User: What surface does this minibinder cover on its target, a probable molybdenum cofactor guanylyltransferase from Archaea?

Target: MIGAVLAGGRGRRFGGDKLLFRISGKPLLLYTIERLEQAEKIDEIVLVASKENAEKLRDFGHDVVVDELMIGPMGGIFTALSLGDAFVVAGDMPLLVPEFIDFIVERFEEAKKPACVPRWSNGYLEPLHAAYSSSFRDFLEERIKSRNYAINQAIRESDACYIEIEKLPEGWRESFFNVNTREDLRRLTPLRTRDNPDTLR

Starting binder: QEFRELSEEDIERLKEYLKELYPEYVEYFGRESAYSPDGSLSDEFLRYMAVKFIDYYERNMGLLDEDDEEELKEAIREFLEEQYL

Structure prediction before any mutation:
């Protein structure tokens, strides 16, 4: 499956080029890409860029497509689905859990629904950590024409498959972590080099 | 343009998200950093919570214009003051 990384997102509250900001010498976006590369069900990675940042993203060694709609997450998902079925993540998710991504893709393949989306018990959704069929693009097109850009409404009005988050291993929830502020970077400092993930069975 | 069409479920999840952020903030930054010397909520805490919440909102509900963003920041501030003062 294509792994689509939404990299045209808003960095203005972070103060500059958030996805290119270096954490221990590595761009934030590269942490996200490397985690996505570890998922066995992801065959190809594509970066969904804005017009403004597309050239900067070409240096990451993956294909770049430009979201020309500039309407937020729905525009990025719509652009990604022009390439086929995709697993969609935000570019600011450095703690993606590859096993969780594979689980969602497997459920998507089995369900054969327009989308397969993590859902909280109160009904709220995680649309930027989810699998989408290329057929879901037609559904989004109708929403875009009516200027309804709420992706959660589009998913709820589709015949989507849901993954109940509270029924999954609690350690998978870190997959949803985003970097939105410079303070969030402190949560990454103790990351990975001293803790081997496979020692906790 | 507007966040007036929130379902009761959406409102409850958004409030729950704010409550989940508080213990994470305390874990990583310390409880003292959430307060000013006079006992009010600190500007650093309020800004962090607002940015995290608004990003979460926009990823699920659509983009906010500047006026709606400022209105939401005030609602977030009021909620946080009710919860943590």
């Amino acid at each position: 499956m294509i792994g689509a990384v939404l990299a045209g997102g808003r960095g203005r509250r972070f103060g500059g080029d958030k996805l290119l900001f270096r954490i221990s010498g590595k761009p934030l976006l590269l942490y996200t890409i490397e985690r996505l590369e570890q998922a066995e069900k992801i065959d190809e990675i594509v970066l969904v860029a804005s017009k403004e940042n597309a050239e900067k993203l070409r240096d990451f060694g993956h294909d770049v497509v430009v979201d020309e709609l500039m309407i937020g997450p729905m525009g990025g998902i719509f652009t990604a689905l022009s390439l086929g079925d995709a697993f969609v993540v935000a570019g600011d998710m450095p703690l993606l859990v590859p096993e969780f991504i594979d689980f969602i893709v497997e459920r998507f393949e089995e369900a054969k629904k327009p989308a397969c989306v993590p859902r909280w018990s109160n009904g709220y959704l995680e649309p930027l950590h989810a699998a989408y069929s290329s057929s879901f693009r037609d559904f989004l097109e109708e929403r875009i024409k009516s200027r309804n850009y709420a992706i959660n409404q589009a998913i709820r009005e589709s015949d989507a498959c849901y993954i109940e988050i509270e029924k999954l291993p609690e350690g998978w929830r870190e997959s949803f972590f985003n970097v939105n502020t410079r303070e969030d970077l402190r949560r990454l400092t103790p990351l990975r080099t001293r803790d081997n993930p496979d020692t906790l069975r | 343009q507007e966040f007036r069409e929130l379902s009761e479920e959406d409102i409850e999840r958004l409030k729950e998200y704010l409550k989940e952020l508080y213990p994470e903030y305390v874990e990583y930054f310390g409880r003292e950093s959430a307060y000013s010397p006079d006992g009010s909520l600190s500007d650093e805490f309020l800004r962090y919570m607002a940015v995290k919440f608004i990003d979460y909102y926009e990823r699920n509900m659509g983009l906010l214009d500047e006026d709606d963003e400022e209105e939401l920041k005030e609602a977030i501030r009021e909620f946080l003051e009710e919860q943590y003062l």

Model: It covers a largely polar patch of loops and short helices. The binder's second helix runs across the target's Asp92, Tyr124, Asn152 and Asn178 to Asp184, beside the target's Arg13. Its first helix reaches the target's Asn122, Arg186 and Arg187. All structures and outcomes here are computed, so experiments could tell a different story.

User: The binder's Arg59 forms a salt bridge with the target's Asp92 and rests against Leu128 and Asn178. Its Glu44 sits near the target's Glu183, and its Glu12 has no steady partner. Would E12I+E44Y+R59L help or hurt?

Model: Hurt badly, by prediction, so the start remains the incumbent, the best design so far. The variant has no reliable placement. Leucine cannot form that salt bridge, but any of these swaps could contribute.

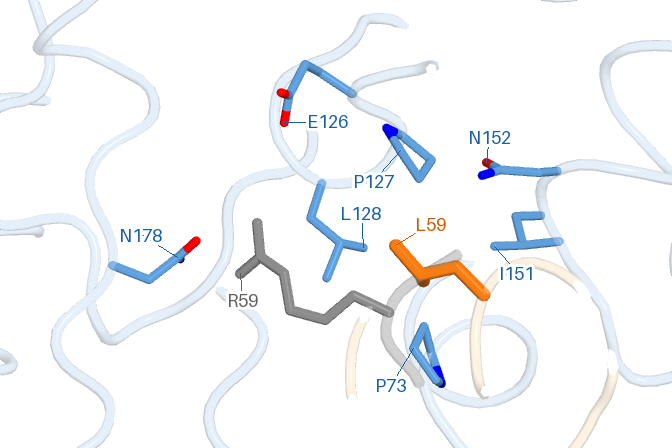
R59L near the target's Pro127, Leu128 and Asn178, with the old side chain gray, the new one orange and target residues blue. Throughout, dashed lines are the polar contacts of just the one model drawn; the description keeps to bonds found in a majority of the models.

User: The binder's Lys52 pairs with the target's Asp184 and hydrogen-bonds to Asn180 and the Asn178 backbone. Does K52E bind more tightly or more loosely?

Model: Far more loosely, in the model. No convincing arrangement emerges, probably because an attraction to Asp184 becomes a repulsion.

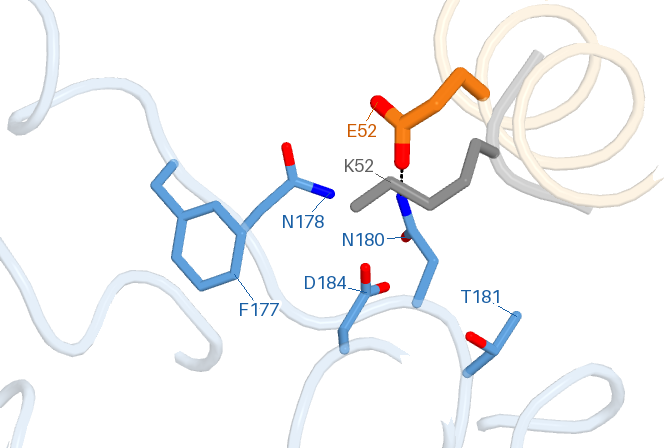
K52E beside the target's Asn178, Asn180 and Asp184.

User: The binder's Glu58 makes a salt bridge to the target's Arg13. Is E58D a good idea or a bad one?

Model: Bad; predicted binding drops. Asp58 pairs with the target's Arg12 instead, the binder shifts, and its Arg47 loses a salt bridge to the target's Glu183. The shorter acid apparently cannot hold the original alignment.

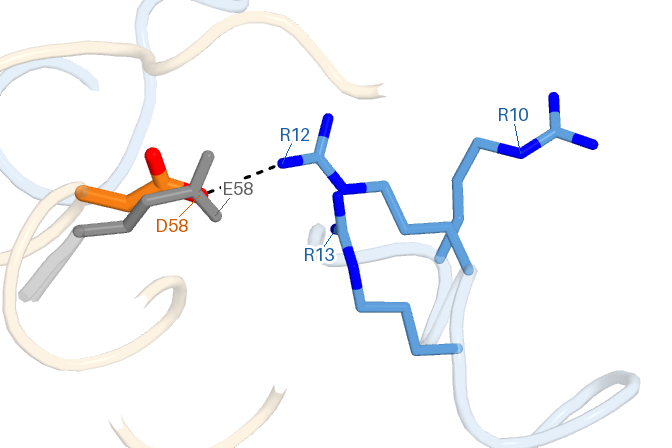
E58D with the target's Arg12 and Arg13.

User: The binder's Asp55 hydrogen-bonds to the target's Asn180 but lies near the like-charged Asp92. Would D55V help or hurt?

Model: It is predicted to hurt greatly, and the binder's position becomes uncertain. Valine removes the repulsion but cannot hydrogen-bond through its side chain, which may matter more in this polar spot.

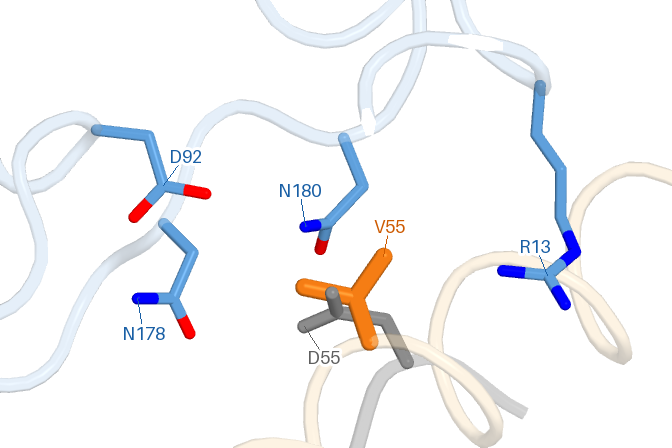
D55V overlaid on the earlier complex, near the target's Asp92, Asn178 and Asn180.

User: The binder's Tyr28, Glu58 and Leu63 meet the target's Arg187, Arg13 and Ile71–Gly72 loop, respectively. Is Y28R+E58Q+L63D tighter or looser?

Model: Looser, as modelled, with no trustworthy pose. It puts arginine near arginine, neutralizes a salt-bridge partner and brings charge to a nonpolar contact. Their effects cannot be separated.

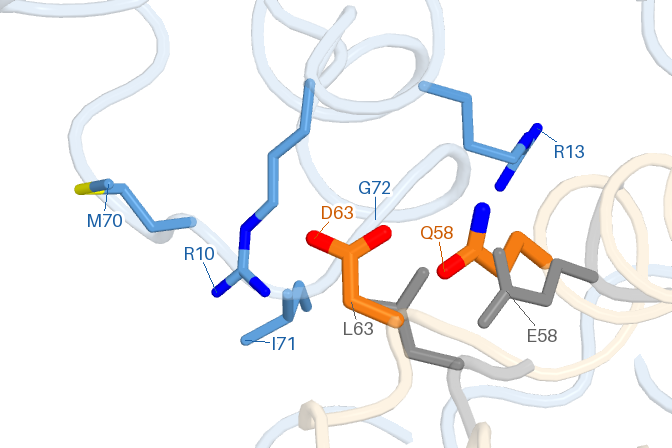
L63D and E58Q near the target's Arg13, Ile71 and Gly72.

User: The binder's Glu16 hydrogen-bonds to the target's Asn122, while Glu44 and Lys52 face the target's Glu183 and Asp184. Good idea or bad: E16K+E44K+K52L?

Model: Bad, with a steep predicted drop and no dependable placement. Lys44 could in principle attract Glu183, but losing the polar bonds at positions 16 and 52 may outweigh that.

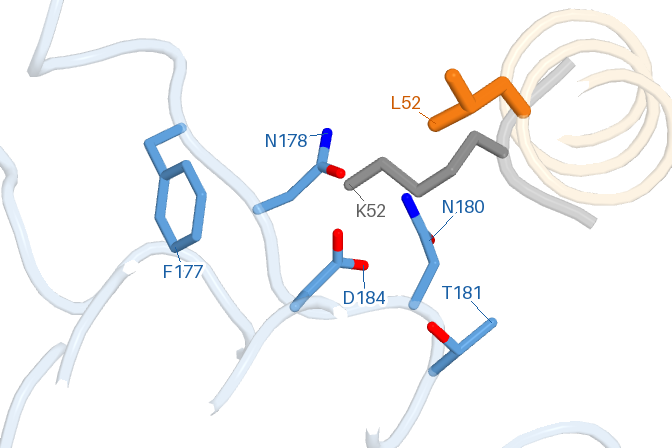
K52L near the target's Asn178, Asn180 and Asp184.

User: Would K52F alone help or hurt, replacing the lysine that links the target's Asn178, Asn180 and Asp184?

Model: Hurt, the prediction says. The binder docks differently, with Phe52 against the target's Tyr149. A bulky nonpolar ring probably fits the original polar site poorly.

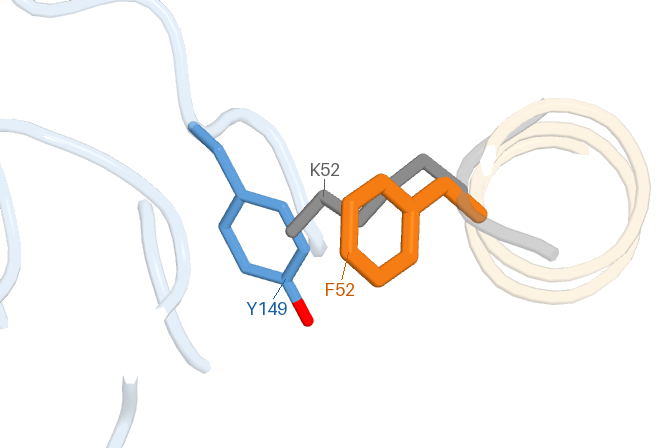
K52F near the target's Tyr149, with the old binder overlaid on the variant's pose.

User: The binder's Asp10 grazes the target's Arg156, Glu16 bonds to the target's Asn122, and Glu69 pairs with the target's Arg13. Is D10L+E16N+E69S tighter or looser?

Model: Neither; it is expected to bind about as well, and the incumbent stays. Leu10 has no steady partner, while Asn16 and Ser69 only brush their old ones. These contacts seem dispensable, perhaps because the binder's Glu58 also serves the target's Arg13.

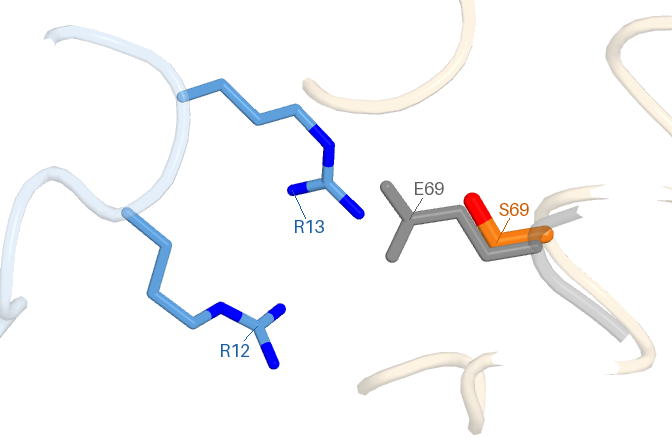
E69S beside the target's Arg12 and Arg13.

User: The binder's own Arg13 lies against the target's Asn122 and Tyr124. Its Glu58 pairs with the target's Arg13, and its Gly62 skims the target's Tyr149 and Ala150. Is R13E+E58M+G62S a good idea?

Model: No, computed binding falls sharply, and no clear pose remains. Losing the Glu58 salt bridge is a plausible cause, though the charge reversal or the lost glycine flexibility could also matter.

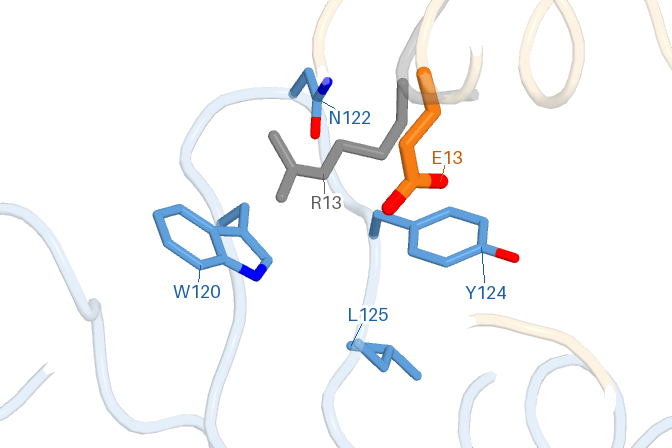
R13E overlaid on the earlier complex, near the target's Asn122 and Tyr124.

User: Would R13Q+K52T+L63F help or hurt? In order, the old residues touch the target's Asn122 and Tyr124, the patch around Asn180, and Ile71 and Gly72.

Model: Neither, really, by prediction, so it is not kept. Gln13 and Thr52 make only faint contact, but Phe63 extends its reach to the target's Arg10 and Met70, and the binder's Tyr17 engages the target's Tyr124. Lys52 is thus replaceable in this combination, possibly because threonine is small and polar and the new packing compensates.

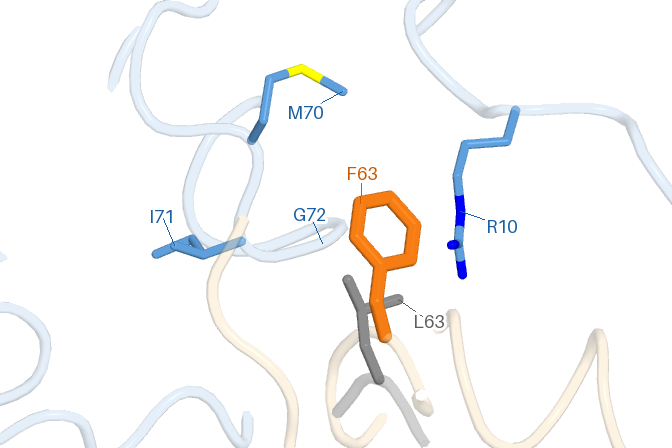
L63F among the target's Arg10, Met70, Ile71 and Gly72.

User: The binder's Pro23, in the first helix, has no steady target contact. Is P23R tighter or looser?

Model: Tighter, as predicted, and it becomes the incumbent. Arg23 has no steady contact either. Elsewhere, the binder's Arg13 and Tyr17 gain packing against the target's Gly123 and Tyr124, while its Tyr48 loses packing against the target's Asp184. Replacing proline may let the helix settle differently, but the contacts give no direct explanation.

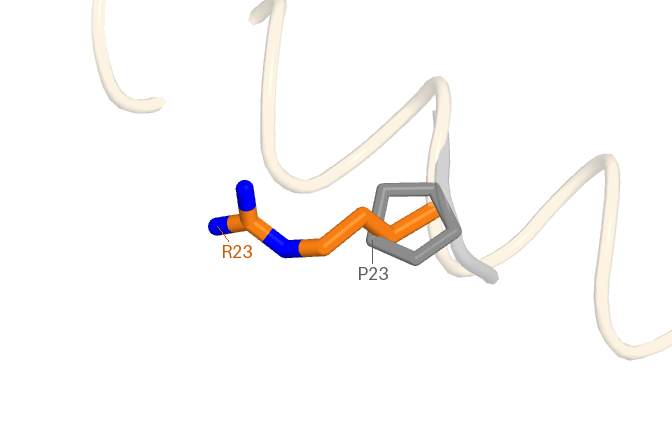
P23R with the old binder overlaid on the variant's pose and no target residue close enough to draw.

User: With Arg23 in place, the binder's Asn60 touches the target's Pro127 and Asn152, and makes backbone hydrogen bonds with Ile151 and Asn152. Good idea or bad: N60Q?

Model: Neither; modelled binding holds steady, and Asn60 stays. Glutamine keeps those contacts and adds a hydrogen bond to the backbone of the target's Leu125. The backbone pairing, open to either residue, may be what counts.

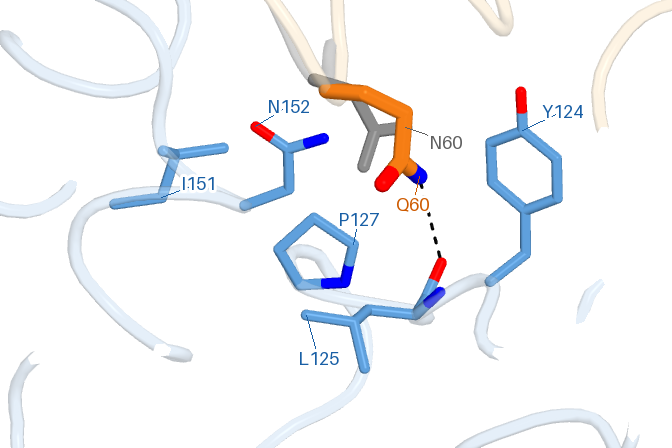
N60Q near the target's Leu125, Pro127, Ile151 and Asn152.

User: The binder's Phe29 rests on the target's Glu183, Arg186 and Arg187, its Met61 meets the target's Asn152, and its Leu14 has no steady partner. Would L14F+F29E+M61Y help or hurt?

Model: Help, by prediction, and these swaps join P23R in the incumbent. Glu29 forms a salt bridge with Arg186, Tyr61 keeps the Asn152 contact, and Phe14 stays off the interface. The binder's Tyr56 and Asn60 gain hydrogen bonds to the target's Tyr124, though its Tyr17 loses contact there. An acid plausibly suits the arginine-rich edge, but no swap can take sole credit.

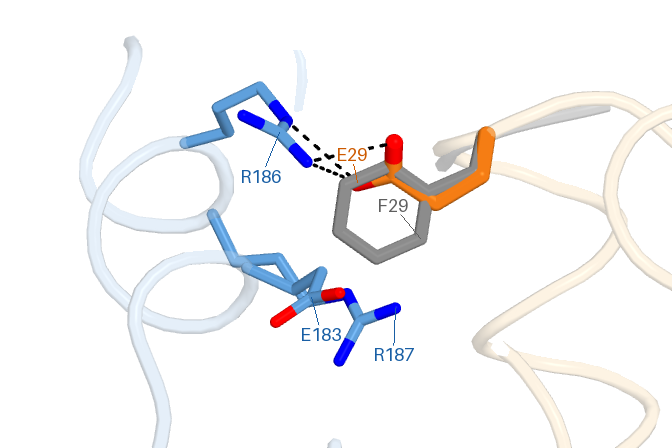
F29E near the target's Glu183, Arg186 and Arg187, with the old binder overlaid on the variant's pose.

User: The binder's Glu58 still pairs with the target's Arg13. Is E58S tighter or looser than the incumbent?

Model: Much looser, in the model, with no credible placement. Serine is short and uncharged. Together with E58D, this suggests the position needs both glutamate's charge and its reach.

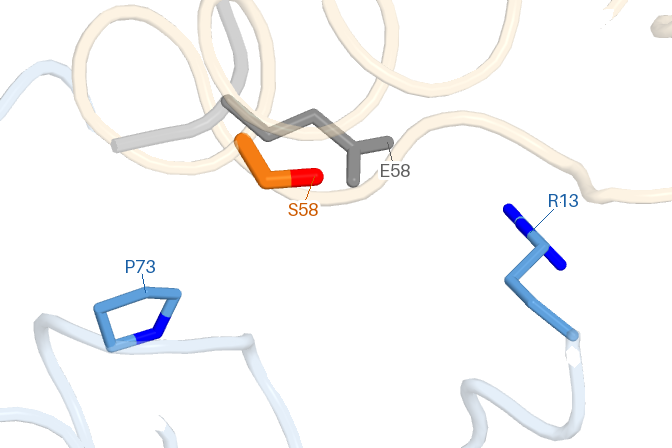
E58S near the target's Arg13 and Pro73.

User: The binder's Val51 nestles against the target's Arg13, Asn180 and Thr181. Is V51I a good idea or a bad one?

Model: Neither; predicted affinity barely moves, and valine stays. Isoleucine touches the same residues, so there seems to be room for its extra carbon but little to gain.

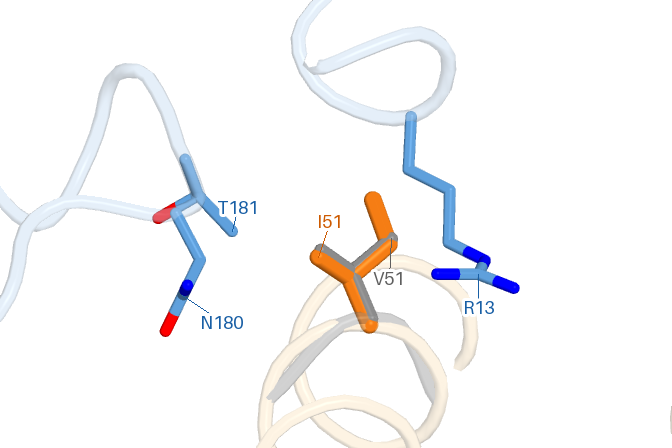
V51I against the target's Arg13, Asn180 and Thr181.

User: Would R59K help or hurt, given that the binder's Arg59 pairs with the target's Asp92 and lies against Leu128 and Asn178?

Model: It is computed to hurt severely. Lys59 touches Leu128 and hydrogen-bonds to Asn178, but the Asp92 salt bridge disappears, as does the bond from the binder's Asp55 to Asn178. Charge alone looks insufficient; arginine's longer reach and broad tip probably hold this network together.

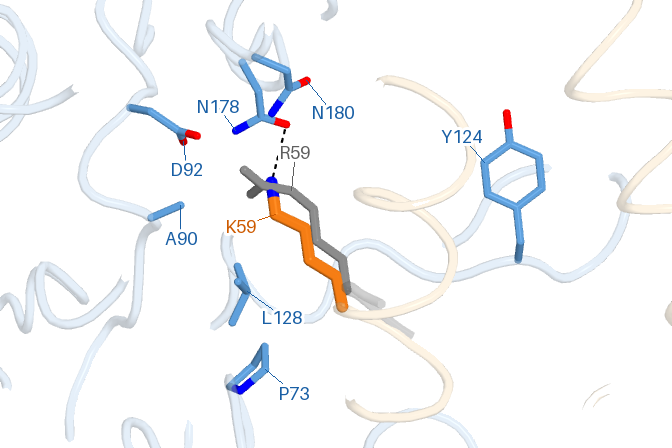
R59K among the target's Asp92, Leu128 and Asn178.

User: The binder's Glu27, in the first helix, has no steady target partner. Is E27D tighter or looser?

Model: About the same, by prediction, so it is left out. Asp27 finds no partner either, and shortening an unengaged acid presumably changes little.

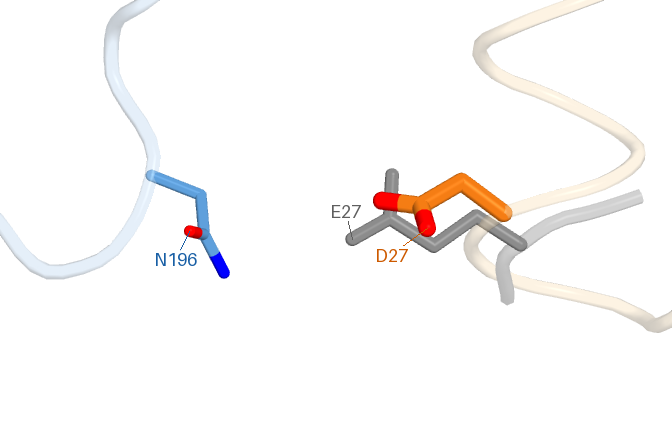
E27D with the target's Asn196.

User: The binder's Glu29 pairs with the target's Arg186, and its Val51 touches the target's Arg13, Asn180 and Thr181. Its Tyr56 packs against the target's Tyr124, with a backbone hydrogen bond too. Good idea or bad: E29S+V51I+Y56W?

Model: Bad; expected binding drops sharply. Ser29 loses the salt bridge, and Trp56 keeps the packing without the hydrogen bond. The binder's Asn60 also lets go of Tyr124, and its Arg47 of the target's Glu183. Ile51 keeps its contacts and is tolerated alone, so suspicion falls on E29S, Y56W or both.

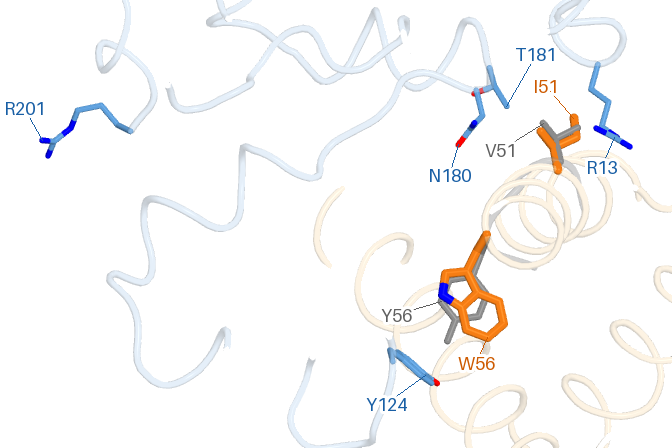
V51I and Y56W near the target's Arg13, Tyr124, Asn180 and Thr181.

User: Which design comes out best, and what does this target want?

Model: The best carries L14F+P23R+F29E+M61Y. It is predicted to bind far better than the start, with a confidently modelled interface.

Final binder: QEFRELSEEDIERFKEYLKELYREYVEYEGRESAYSPDGSLSDEFLRYMAVKFIDYYERNYGLLDEDDEEELKEAIREFLEEQYL

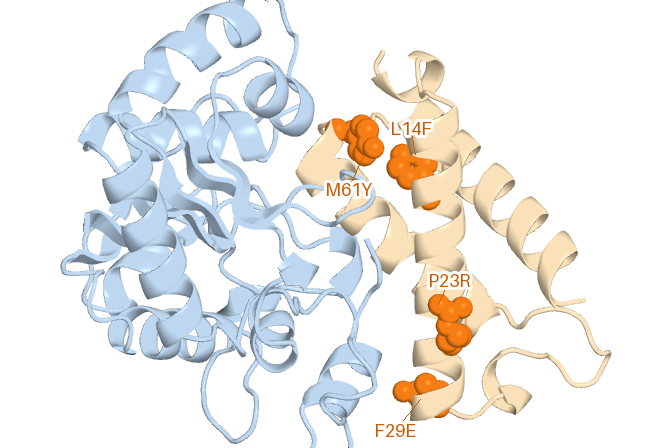
The whole final complex, with the target pale blue, the binder pale orange and side chains that differ from the start as orange spheres.

The predictions favor a polar core on the binder's second helix: Arg59 for the target's Asp92, Glu58 for the target's Arg13, and Asp55 and Lys52 for the target's Asn178 to Asp184 stretch. Threonine at binder position 52 is tolerated in one combination. Position 51 accepts valine or isoleucine, and position 60 asparagine or glutamine.

Around that core, they favor arginine over proline at binder position 23 and, as a group, Phe14, Tyr61 and a Glu29 facing the target's Arg186. Keeping the binder's Tyr56 against the target's Tyr124 is the safer choice. They disfavor an acid or bulky nonpolar residue at 52, valine at 55, and shorter side chains at 58 or 59, even ones that keep the charge.